Editing an antibody Fv against a Bacillaceae hydrolase

The binder covered a mostly helical surface of a hydrolase from Bacillaceae, where tyrosines and aliphatic side chains lay among acidic and basic ones. All structures and binding outcomes described here were computed predictions, not measurements.

Target sequence: MEKRRYYVSVQAKTIVPNQGDAPYELEIDATIDEKHRLERIFHQIDSYDEATAIQTAFIIPITNWSQENNDGYDYFLKQAYAMIYELGTEETRSHIRQMKILK

Starting Fv: VH: QVQLQQSGPRLVRPSQTLSLTCAISGDSDPTDIVYDSWIRQSPSRGLEWLGRTPTIVIPRNDYAVSVKSRITVNPDTSRNQFTLQLNSVTPEDTALYYCARLPMFDGGKVIWGQGTLVTVSS VL: QSALTQPASVSGSPGQSITISCTGTSSDIGGYEEVSWYQQHPDKAPKVLLYEVSKRASGVSSRFSGSKSGNTASLTISGLQAEDQADYHCSSYANKRTIVFGGGTKLTVL

Structure prediction before any mutation:
Amino acid sequence: MEKRRYYVSVQAKTIVPNQGDAPYELEIDATIDEKHRLERIFHQIDSYDEATAIQTAFIIPITNWSQENNDGYDYFLKQAYAMIYELGTEETRSHIRQMKILK
Amino acid sequence: QVQLQQSGPRLVRPSQTLSLTCAISGDSDPTDIVYDSWIRQSPSRGLEWLGRTPTIVIPRNDYAVSVKSRITVNPDTSRNQFTLQLNSVTPEDTALYYCARLPMFDGGKVIWGQGTLVTVSS
Amino acid sequence: QSALTQPASVSGSPGQSITISCTGTSSDIGGYEEVSWYQQHPDKAPKVLLYEVSKRASGVSSRFSGSKSGNTASLTISGLQAEDQADYHCSSYANKRTIVFGGGTKLTVL
């Protein structure tokens, strides 16, 4: 319905309505519902970051858990960039097209 | 290698609904983001993009303006396939219909189905 | 929705270079980098040659090159060969969310 400009950092997992509120790399035009959906994707990425930190801190390796955690992280990271790409300005879309980690 | 196999009727009467299925097989990376798409080809209009469904958690389908009021593209992940539904067809919808899988971030790896010639006639 | 304009046919001799144009508007070719070219031999599905204006798909010869200027994209085939005889289609994003194709160009190698 009503779209507005948001300023997004995937690294920081932030979506802010004003340019000066936080550092950002990407710009999207999104409804409040679309912004909230992207925030939920960022929360999924955060859960895999936390699990990875816990696994790295232990002496005993859990190889299957580490592989499954990395696959989940990659999945939701790609989902975040896909959503940003569809909502993004052309400058944002151009930036994402250059990122090799999505390929 | 991913392959797309099409199925569906080859003759449809005017005013009926055209339904086609595209089955996806082979090794695919489940983390890849793709557009599962339908494209048709006729002598009078050449290639015509009809619509797509993205493989994202909150998908938004996009459709060509010319068919937007009549078309639906549906994923069916449980059967590893996607479908085209085009309502209220006329003889102008007679065409060779292709499904295609277009990676969102790598436009050089487009995969096409074999094509299905659909005739709309009485 | 805008249609992209291609010449209906072009011809060339083996070894020559030819260029196929694809003209749209600022709402498609002029506004987007998602411009693609497809080659289609008889009775076969199209095959992507170029994407993002000038990037070659894997396995595509460097004889195929692409560019755009303003609202016109161009496909150039150098060192023309008999197997290049085919139909060529351009496509572009339009209005962020849709894709449009050109009418297609039949290339004859004489």
């Amino acid at each position: 319905m009503e779209k507005r400009r948001y300023y997004v950092s995937v690294q920081a997992k932030t979506i802010v309505p004003n340019q000066g509120d936080a550092p950002y790399e990407l710009e999207i035009d999104a409804t409040i519902d679309e912004k909230h959906r992207l925030e939920r994707i960022f929360h999924q990425i955060d859960s895999y970051d936390e699990a990875t930190a816990i696994q790295t801190a232990f002496i005993i390796p859990i190889t299957n858990w580490s592989q499954e955690n990395n696959d989940g992280y990659d999945y939701f990271l790609k989902q975040a960039y896909a959503m940003i790409y569809e909502l993004g300005t052309e400058e944002t879309r151009s930036h994402i097209r250059q990122m090799k980690i999505l390929k | 290698q991913v392959q797309l196999q099409q199925s569906g009727p080859r003759l449809v009467r005017p005013s009926q609904t055209l339904s086609l299925t595209c089955a996806i097989s082979g090794d695919s990376d489940p983390t890849d983001i793709v557009y599962d798409s339908w494209i048709r080809q006729s002598p009078s209009r050449g290639l015509e993009w009809l619509g797509r469904t993205p493989t994202i958690v909150i998908p938004r389908n996009d459709y060509a303006v010319s068919v937007k009021s009549r078309i639906t593209v549906n994923p069916d992940t449980s059967r590893n396939q996607f479908t085209l539904q085009l309502n209220s067809v006329t003889p102008e919808d007679t065409a060779l219909y292709y499904c295609a899988r277009l990676p969102m971030f790598d436009g050089g790896k487009v995969i096409w189905g074999q094509g299905t010639l659909v005739t709309v006639s009485s | 929705q805008s249609a992209l304009t291609q010449p209906a046919s072009v011809s060339g001799s083996p070894g020559q270079s030819i260029t196929i144009s694809c003209t749209g508007t600022s709402s498609d070719i002029g506004g987007y980098e998602e411009v693609s070219w497809y080659q289609q031999h008889p009775d076969k599905a199209p095959k992507v040659l170029l994407y993002e204006v000038s990037k070659r798909a894997s396995g595509v010869s460097s004889r195929f090159s692409g560019s755009k200027s303003g609202n016109t994209a161009s496909l150039t085939i150098s060192g023309l060969q008999a197997e290049d005889q085919a139909d060529y289609h351009c496509s572009s994003y339009a209005n962020k969310r849709t894709i449009v194709f050109g009418g297609g160009t039949k290339l004859t190698v004489l």

HC and LC mark the binder's heavy and light chains, and numbering is sequential along each chain. At the start, HC Thr31, Asp32 and Ile33 gathered around target Lys78, and HC Val57 lay against target Gln79. HC Met104 and Phe105 covered target Ala82 and Tyr85, while LC Glu34 paired with target Arg93 and Arg97. This design served as the current lead.

Mutant 1, HC p.Phe105Tyr with LC p.Lys55Asp, came out behind in the prediction. HC Phe105 had nestled among target Tyr81, Ala82, Tyr85, Ile96 and Leu102, and LC Lys55 had sat near the similarly charged target Lys103. The mutant could not be placed reliably, so its contacts were unknown. A hydroxyl in that hydrophobic patch may have cost more than the charge reversal offered.

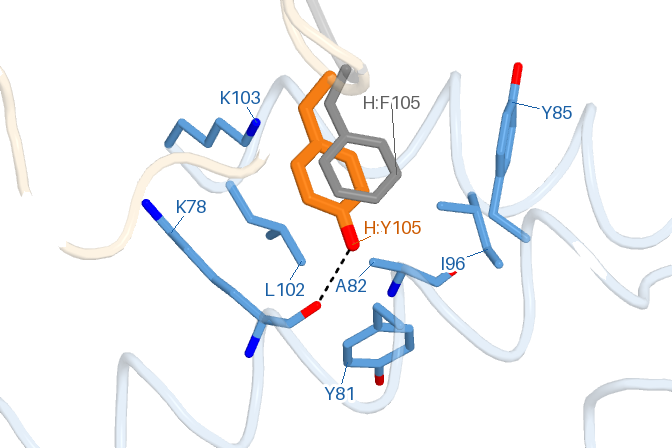
HC p.Phe105Tyr among target Tyr81, Tyr85, Ile96 and Leu102, with the old side chain gray, the new one orange and target residues blue. Each close-up shows one of several predicted models, with close polar atoms joined by dashes; the text goes by what most predictions agree on, which may be fewer bonds.

Mutant 2 combined HC p.Met104Ile and HC p.Lys109Asn, and predicted binding was weaker. The methionine had stretched across target Ala82, Tyr85 and Glu86, whereas isoleucine reached only Tyr85. HC position 109 made no lasting contact in either form. The shorter, branched isoleucine probably followed the helix less well, though the edits were not separated.

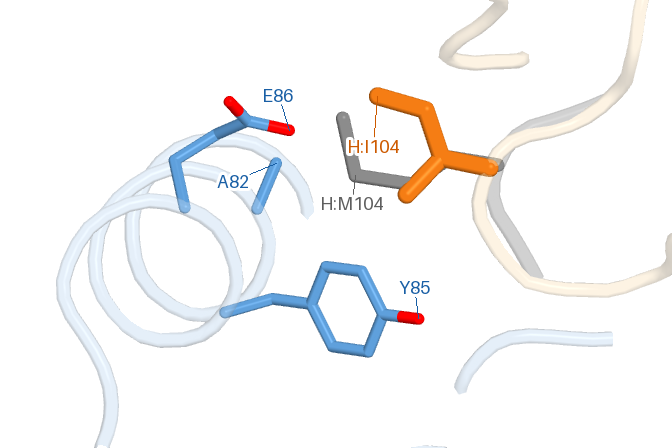
HC p.Met104Ile beside target Ala82, Tyr85 and Glu86.

In mutant 3, HC p.Thr31Tyr and HC p.Ile33Asp were predicted to impair binding. The tyrosine still lay against target Tyr75 and Lys78 but hydrogen-bonded to the target Asp71 backbone instead of Lys78. Aspartate only grazed target Ala82, where isoleucine had covered both Ala82 and Lys78. The HC Asp32 salt bridge to target Lys78 also disappeared, and new backbone bonds to target Arg37 apparently did not compensate.

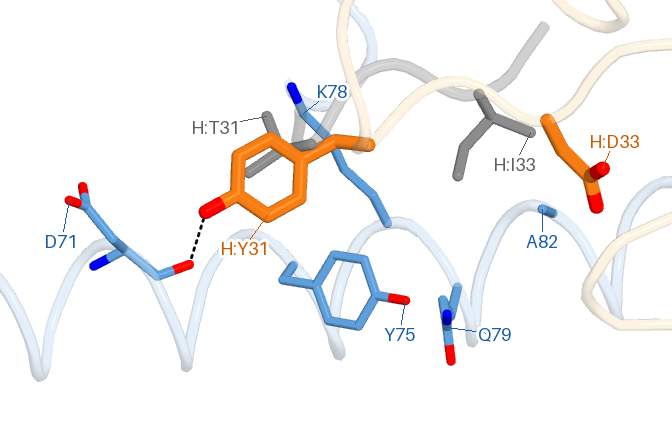
HC p.Thr31Tyr and HC p.Ile33Asp with target Asp71, Tyr75, Lys78 and Ala82.

Mutant 4 paired HC p.Thr31Tyr with HC p.Ile56Thr and was predicted to diminish binding. Neither new residue held on to the target, so the grip of HC Thr31 on target Tyr75 and Lys78 was gone, along with the faint contacts of HC Ile56. HC Asp32 again lost its salt bridge, suggesting that this edge of the interface had loosened.

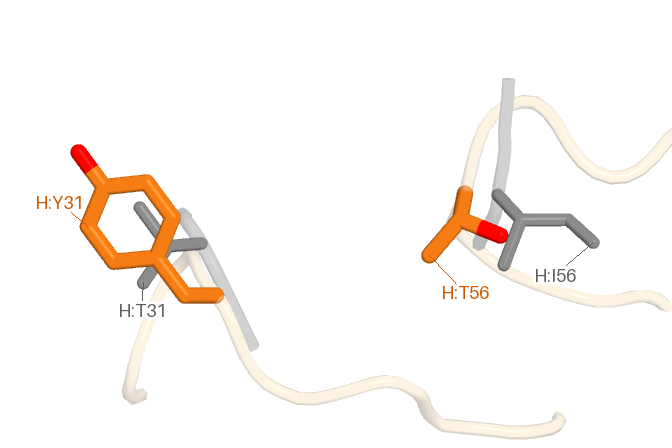
HC p.Thr31Tyr and HC p.Ile56Thr, with the old binder laid onto the new pose and no target residue near enough to draw.

With HC p.Met104Lys and LC p.Glu33Asn, mutant 5 came out far behind in the prediction. No dependable binding geometry emerged. LC Glu33 had only brushed target Glu90 and Arg97, while HC Met104 had rested on target Ala82, Tyr85 and Glu86. Putting a charge against the alanine and the aromatic ring was a plausible cause.

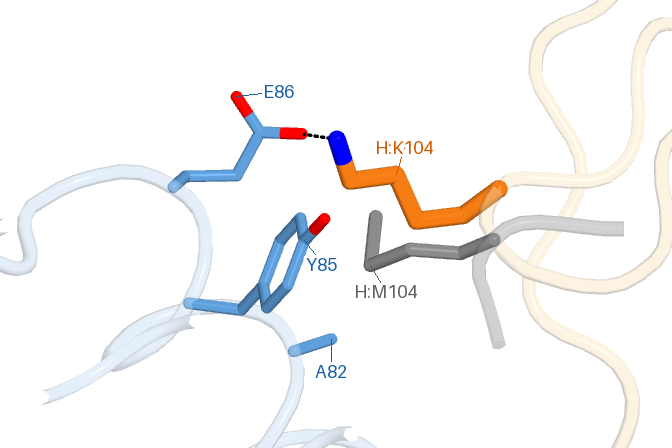
HC p.Met104Lys beside target Ala82, Tyr85 and Glu86.

Mutant 6 carried HC p.Thr31Ile and LC p.Arg97Lys, and its predicted binding was weaker. Isoleucine kept the packing against target Tyr75 and Lys78 but had no hydroxyl to bond with the lysine. LC Lys97 gave up the arginine's marginal contact with target Glu86. Nearby, HC Ile33 slipped off target Lys78, and HC Thr55 lost its backbone hydrogen bond to target Gln79.

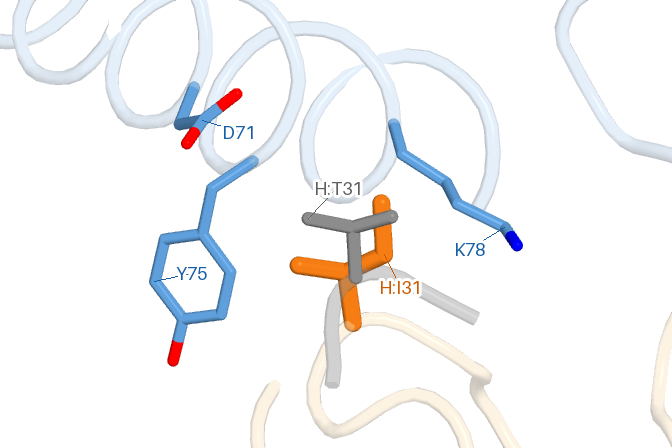
HC p.Thr31Ile with target Asp71, Tyr75 and Lys78.

HC p.Tyr35His and LC p.Tyr93Asp, in mutant 7, were predicted to impair binding. HC Tyr35 had hydrogen-bonded to target Glu86, and LC Tyr93 had leaned on target Arg93. Neither replacement kept a stable contact, perhaps because both were shorter. HC Val57 also moved from target Tyr75 toward Ala82 and Met83.

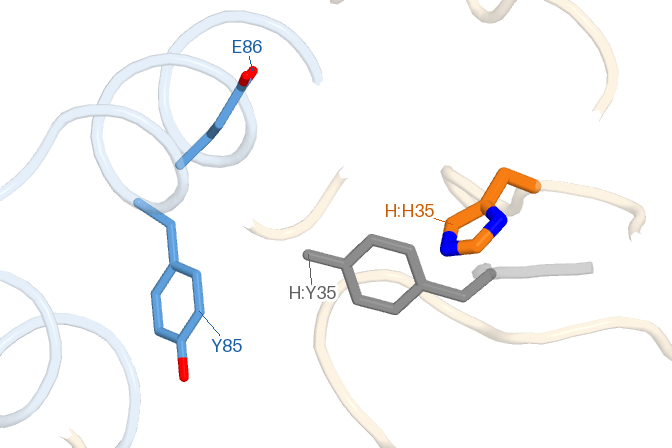
HC p.Tyr35His near target Tyr85 and Glu86.

Mutant 8, HC p.Asp29Tyr plus HC p.Thr31Ile, came out behind in the prediction. Its placement was too uncertain to read contacts from. The edits removed an acid at the fringe of target Lys78 and a hydroxyl bonded to it, which may have left that lysine short of polar partners.

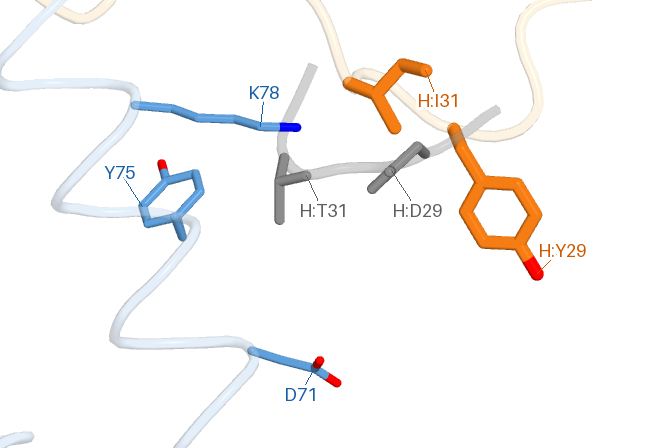
HC p.Asp29Tyr and HC p.Thr31Ile near target Asp71, Tyr75 and Lys78.

For mutant 9, HC p.Ile33Asn with LC p.Glu34Arg, predicted binding was much weaker. The complex had no trustworthy arrangement. LC Glu34 had hydrogen-bonded to target Tyr85 and formed salt bridges with target Arg93 and Arg97, so arginine there likely turned attraction into repulsion. The asparagine also put a polar group where HC Ile33 had covered target Lys78 and Ala82.

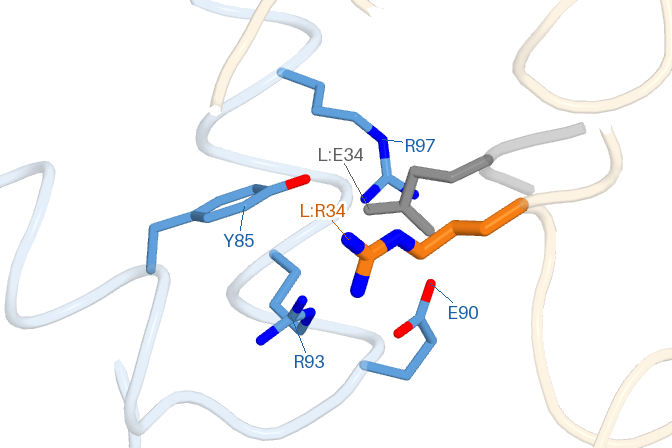
LC p.Glu34Arg with target Tyr85, Glu90, Arg93 and Arg97.

Mutant 10 joined HC p.Tyr35Asn to HC p.Ile56Thr, and predicted binding was essentially unchanged. Asparagine lost the tyrosine's hydrogen bond to target Glu86, and HC position 56 stayed peripheral. However, HC Arg52 gained a salt bridge to target Glu86, while HC Asp62 and Arg60 no longer sat near the like charges of target Glu86 and Lys3. These shifts may have balanced the loss. The starting design remained the current lead.

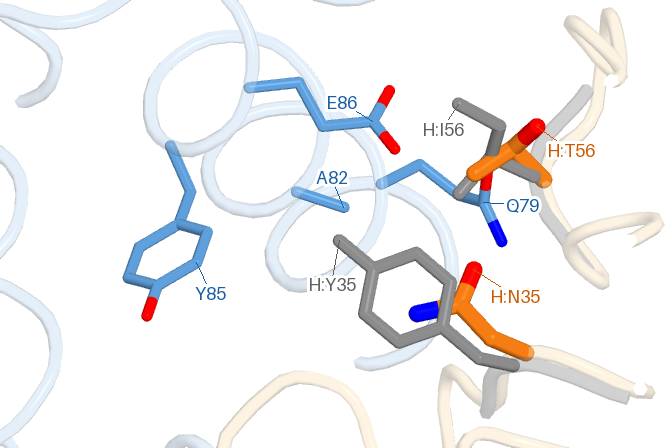
HC p.Tyr35Asn and HC p.Ile56Thr with target Gln79, Ala82 and Glu86.

In mutant 11, HC p.Thr31Ser and HC p.Asp32Leu were predicted to diminish binding. The binder shifted, and neither new residue engaged the target. Both the hydrogen bond and the salt bridge to target Lys78 were lost. Leucine could not pair with a charge, and serine, despite its hydroxyl, offered less packing surface than threonine.

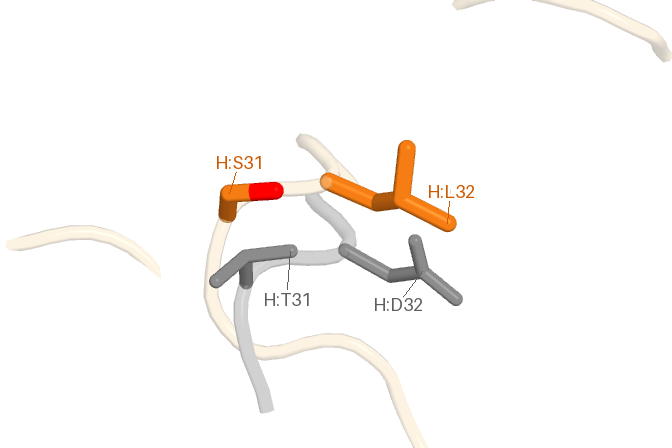
HC p.Thr31Ser and HC p.Asp32Leu, with the old binder overlaid on the new pose and no target residue within drawing range.

Mutant 12, HC p.Val57Ala with LC p.Tyr93Arg, came out ahead in the prediction. Alanine let go of target Tyr75 but kept the packing against target Ile41 and Gln79 and the backbone bond to Gln79. HC Thr31 now reached target Asp74, HC Ile33 reached target Gln79, and HC Arg52 bridged to target Glu86, so the smaller residue may have let the loops settle. The new arginine's contacts did not explain the gain: it traded packing on target Arg93 for a like-charge approach, and LC Glu34 lost its bridge to that residue. Both edits were carried forward in the current lead.

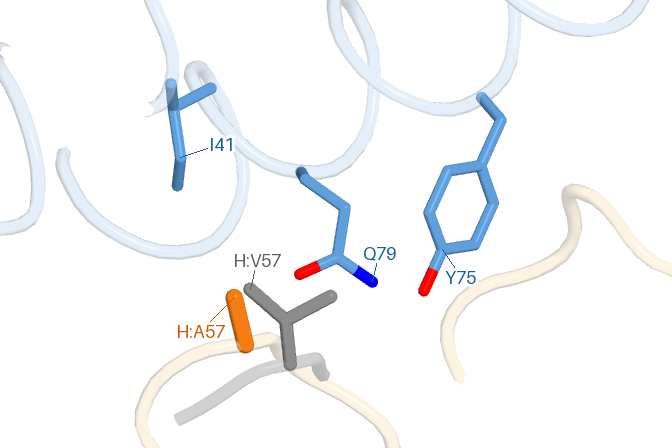
HC p.Val57Ala with target Ile41, Tyr75 and Gln79.

Mutant 13 added HC p.Ile33Thr and LC p.Glu33Tyr and was predicted to impair binding severely. Threonine retained target Ala82 but not the isoleucine's hold on Lys78 and Gln79. LC Tyr33 lost the backbone hydrogen bond to target Glu90 that the glutamate made in the current lead. The disturbance seemed to spread, as HC Asp32, Met104 and Phe105 parted from target Lys78, Tyr85 and Tyr81, respectively.

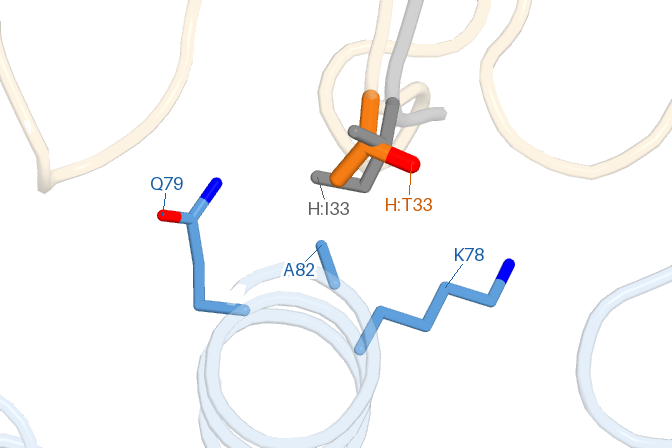
HC p.Ile33Thr with target Lys78, Gln79 and Ala82.

HC p.Ile58Leu and LC p.Arg97Glu, in mutant 14, were predicted to improve binding. In the current lead HC Ile58 had rested on target Met83. Leucine lay against target Glu86 and Leu87 instead, while HC Ala57 took up target Met83 and HC Pro59 met target Arg37. LC position 97 exchanged a glancing contact with target Glu86 for one with target Lys3. A better-fitting HC loop was a reasonable explanation, but the charge reversal could also have contributed. This mutant became the current lead.

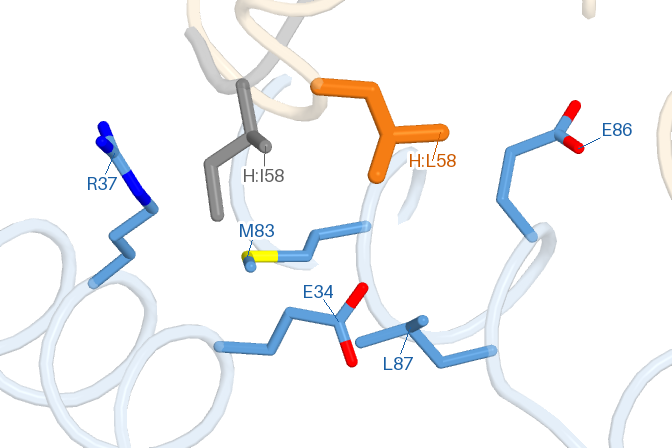
HC p.Ile58Leu with target Arg37, Met83, Glu86 and Leu87.

Mutant 15 introduced HC p.Ala57Trp and HC p.Phe105Ile, and predicted binding was weaker. Tryptophan spread over target Gln79, Ala82 and Met83 but lacked the alanine's backbone bond to Gln79. Isoleucine touched only target Tyr85 and Leu102, leaving the rest of the phenylalanine's patch uncovered. HC Asp32 also lost its bridge to target Lys78. Crowding at one site, underfilling at the other, or both could have been responsible.

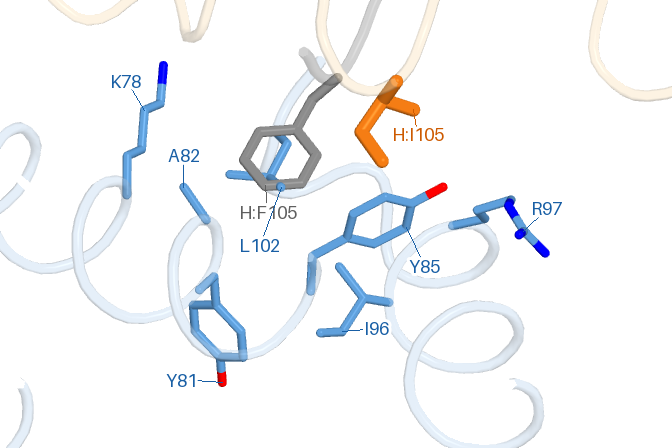
HC p.Phe105Ile among target Tyr81, Ala82, Tyr85, Ile96 and Leu102.

The best design overall was mutant 14, carrying HC p.Val57Ala, HC p.Ile58Leu, LC p.Tyr93Arg and LC p.Arg97Glu. It came out far ahead of the start in the prediction, with moderate confidence in its modelled interface.

Final Fv: VH: QVQLQQSGPRLVRPSQTLSLTCAISGDSDPTDIVYDSWIRQSPSRGLEWLGRTPTIALPRNDYAVSVKSRITVNPDTSRNQFTLQLNSVTPEDTALYYCARLPMFDGGKVIWGQGTLVTVSS VL: QSALTQPASVSGSPGQSITISCTGTSSDIGGYEEVSWYQQHPDKAPKVLLYEVSKRASGVSSRFSGSKSGNTASLTISGLQAEDQADYHCSSRANKETIVFGGGTKLTVL

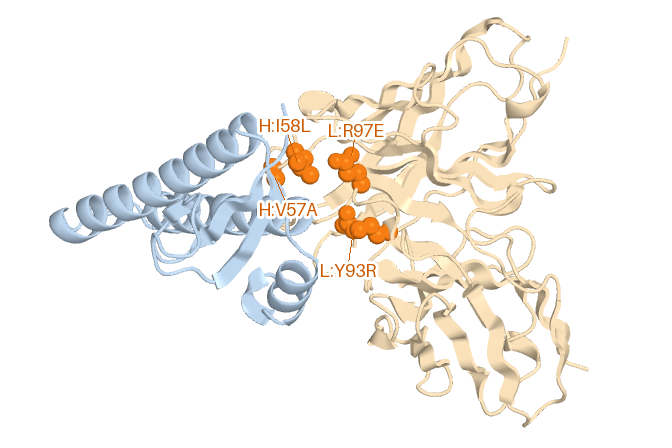
The whole final complex, with the target pale blue, the binder pale orange and side chains that differ from the start as orange spheres.

Because edits always came in pairs, preferences at single positions remained inferences. The predictions favored a hydrophobic centre, with phenylalanine at HC 105 in the patch around target Tyr81 and Leu102, flexible methionine at HC 104, and isoleucine at HC 33. Around it they favored polar partners: HC Thr31 and Asp32 for target Lys78, and acidic LC Glu34 for target Tyr85 and Arg97. In the best design, HC Arg52 and LC Arg93 both formed salt bridges with target Glu86, whose hydrogen bond from HC Tyr35 had appeared replaceable in one pairing. Small alanine at HC 57 and leucine at HC 58 suited the target helix from Gln79 to Leu87, accompanied by glutamate at LC 97. The predictions disfavored designs that put polar or shorter side chains in the hydrophobic centre, a bulky ring at HC 57 or a positive charge at LC 34, or that stripped target Lys78 of its partners.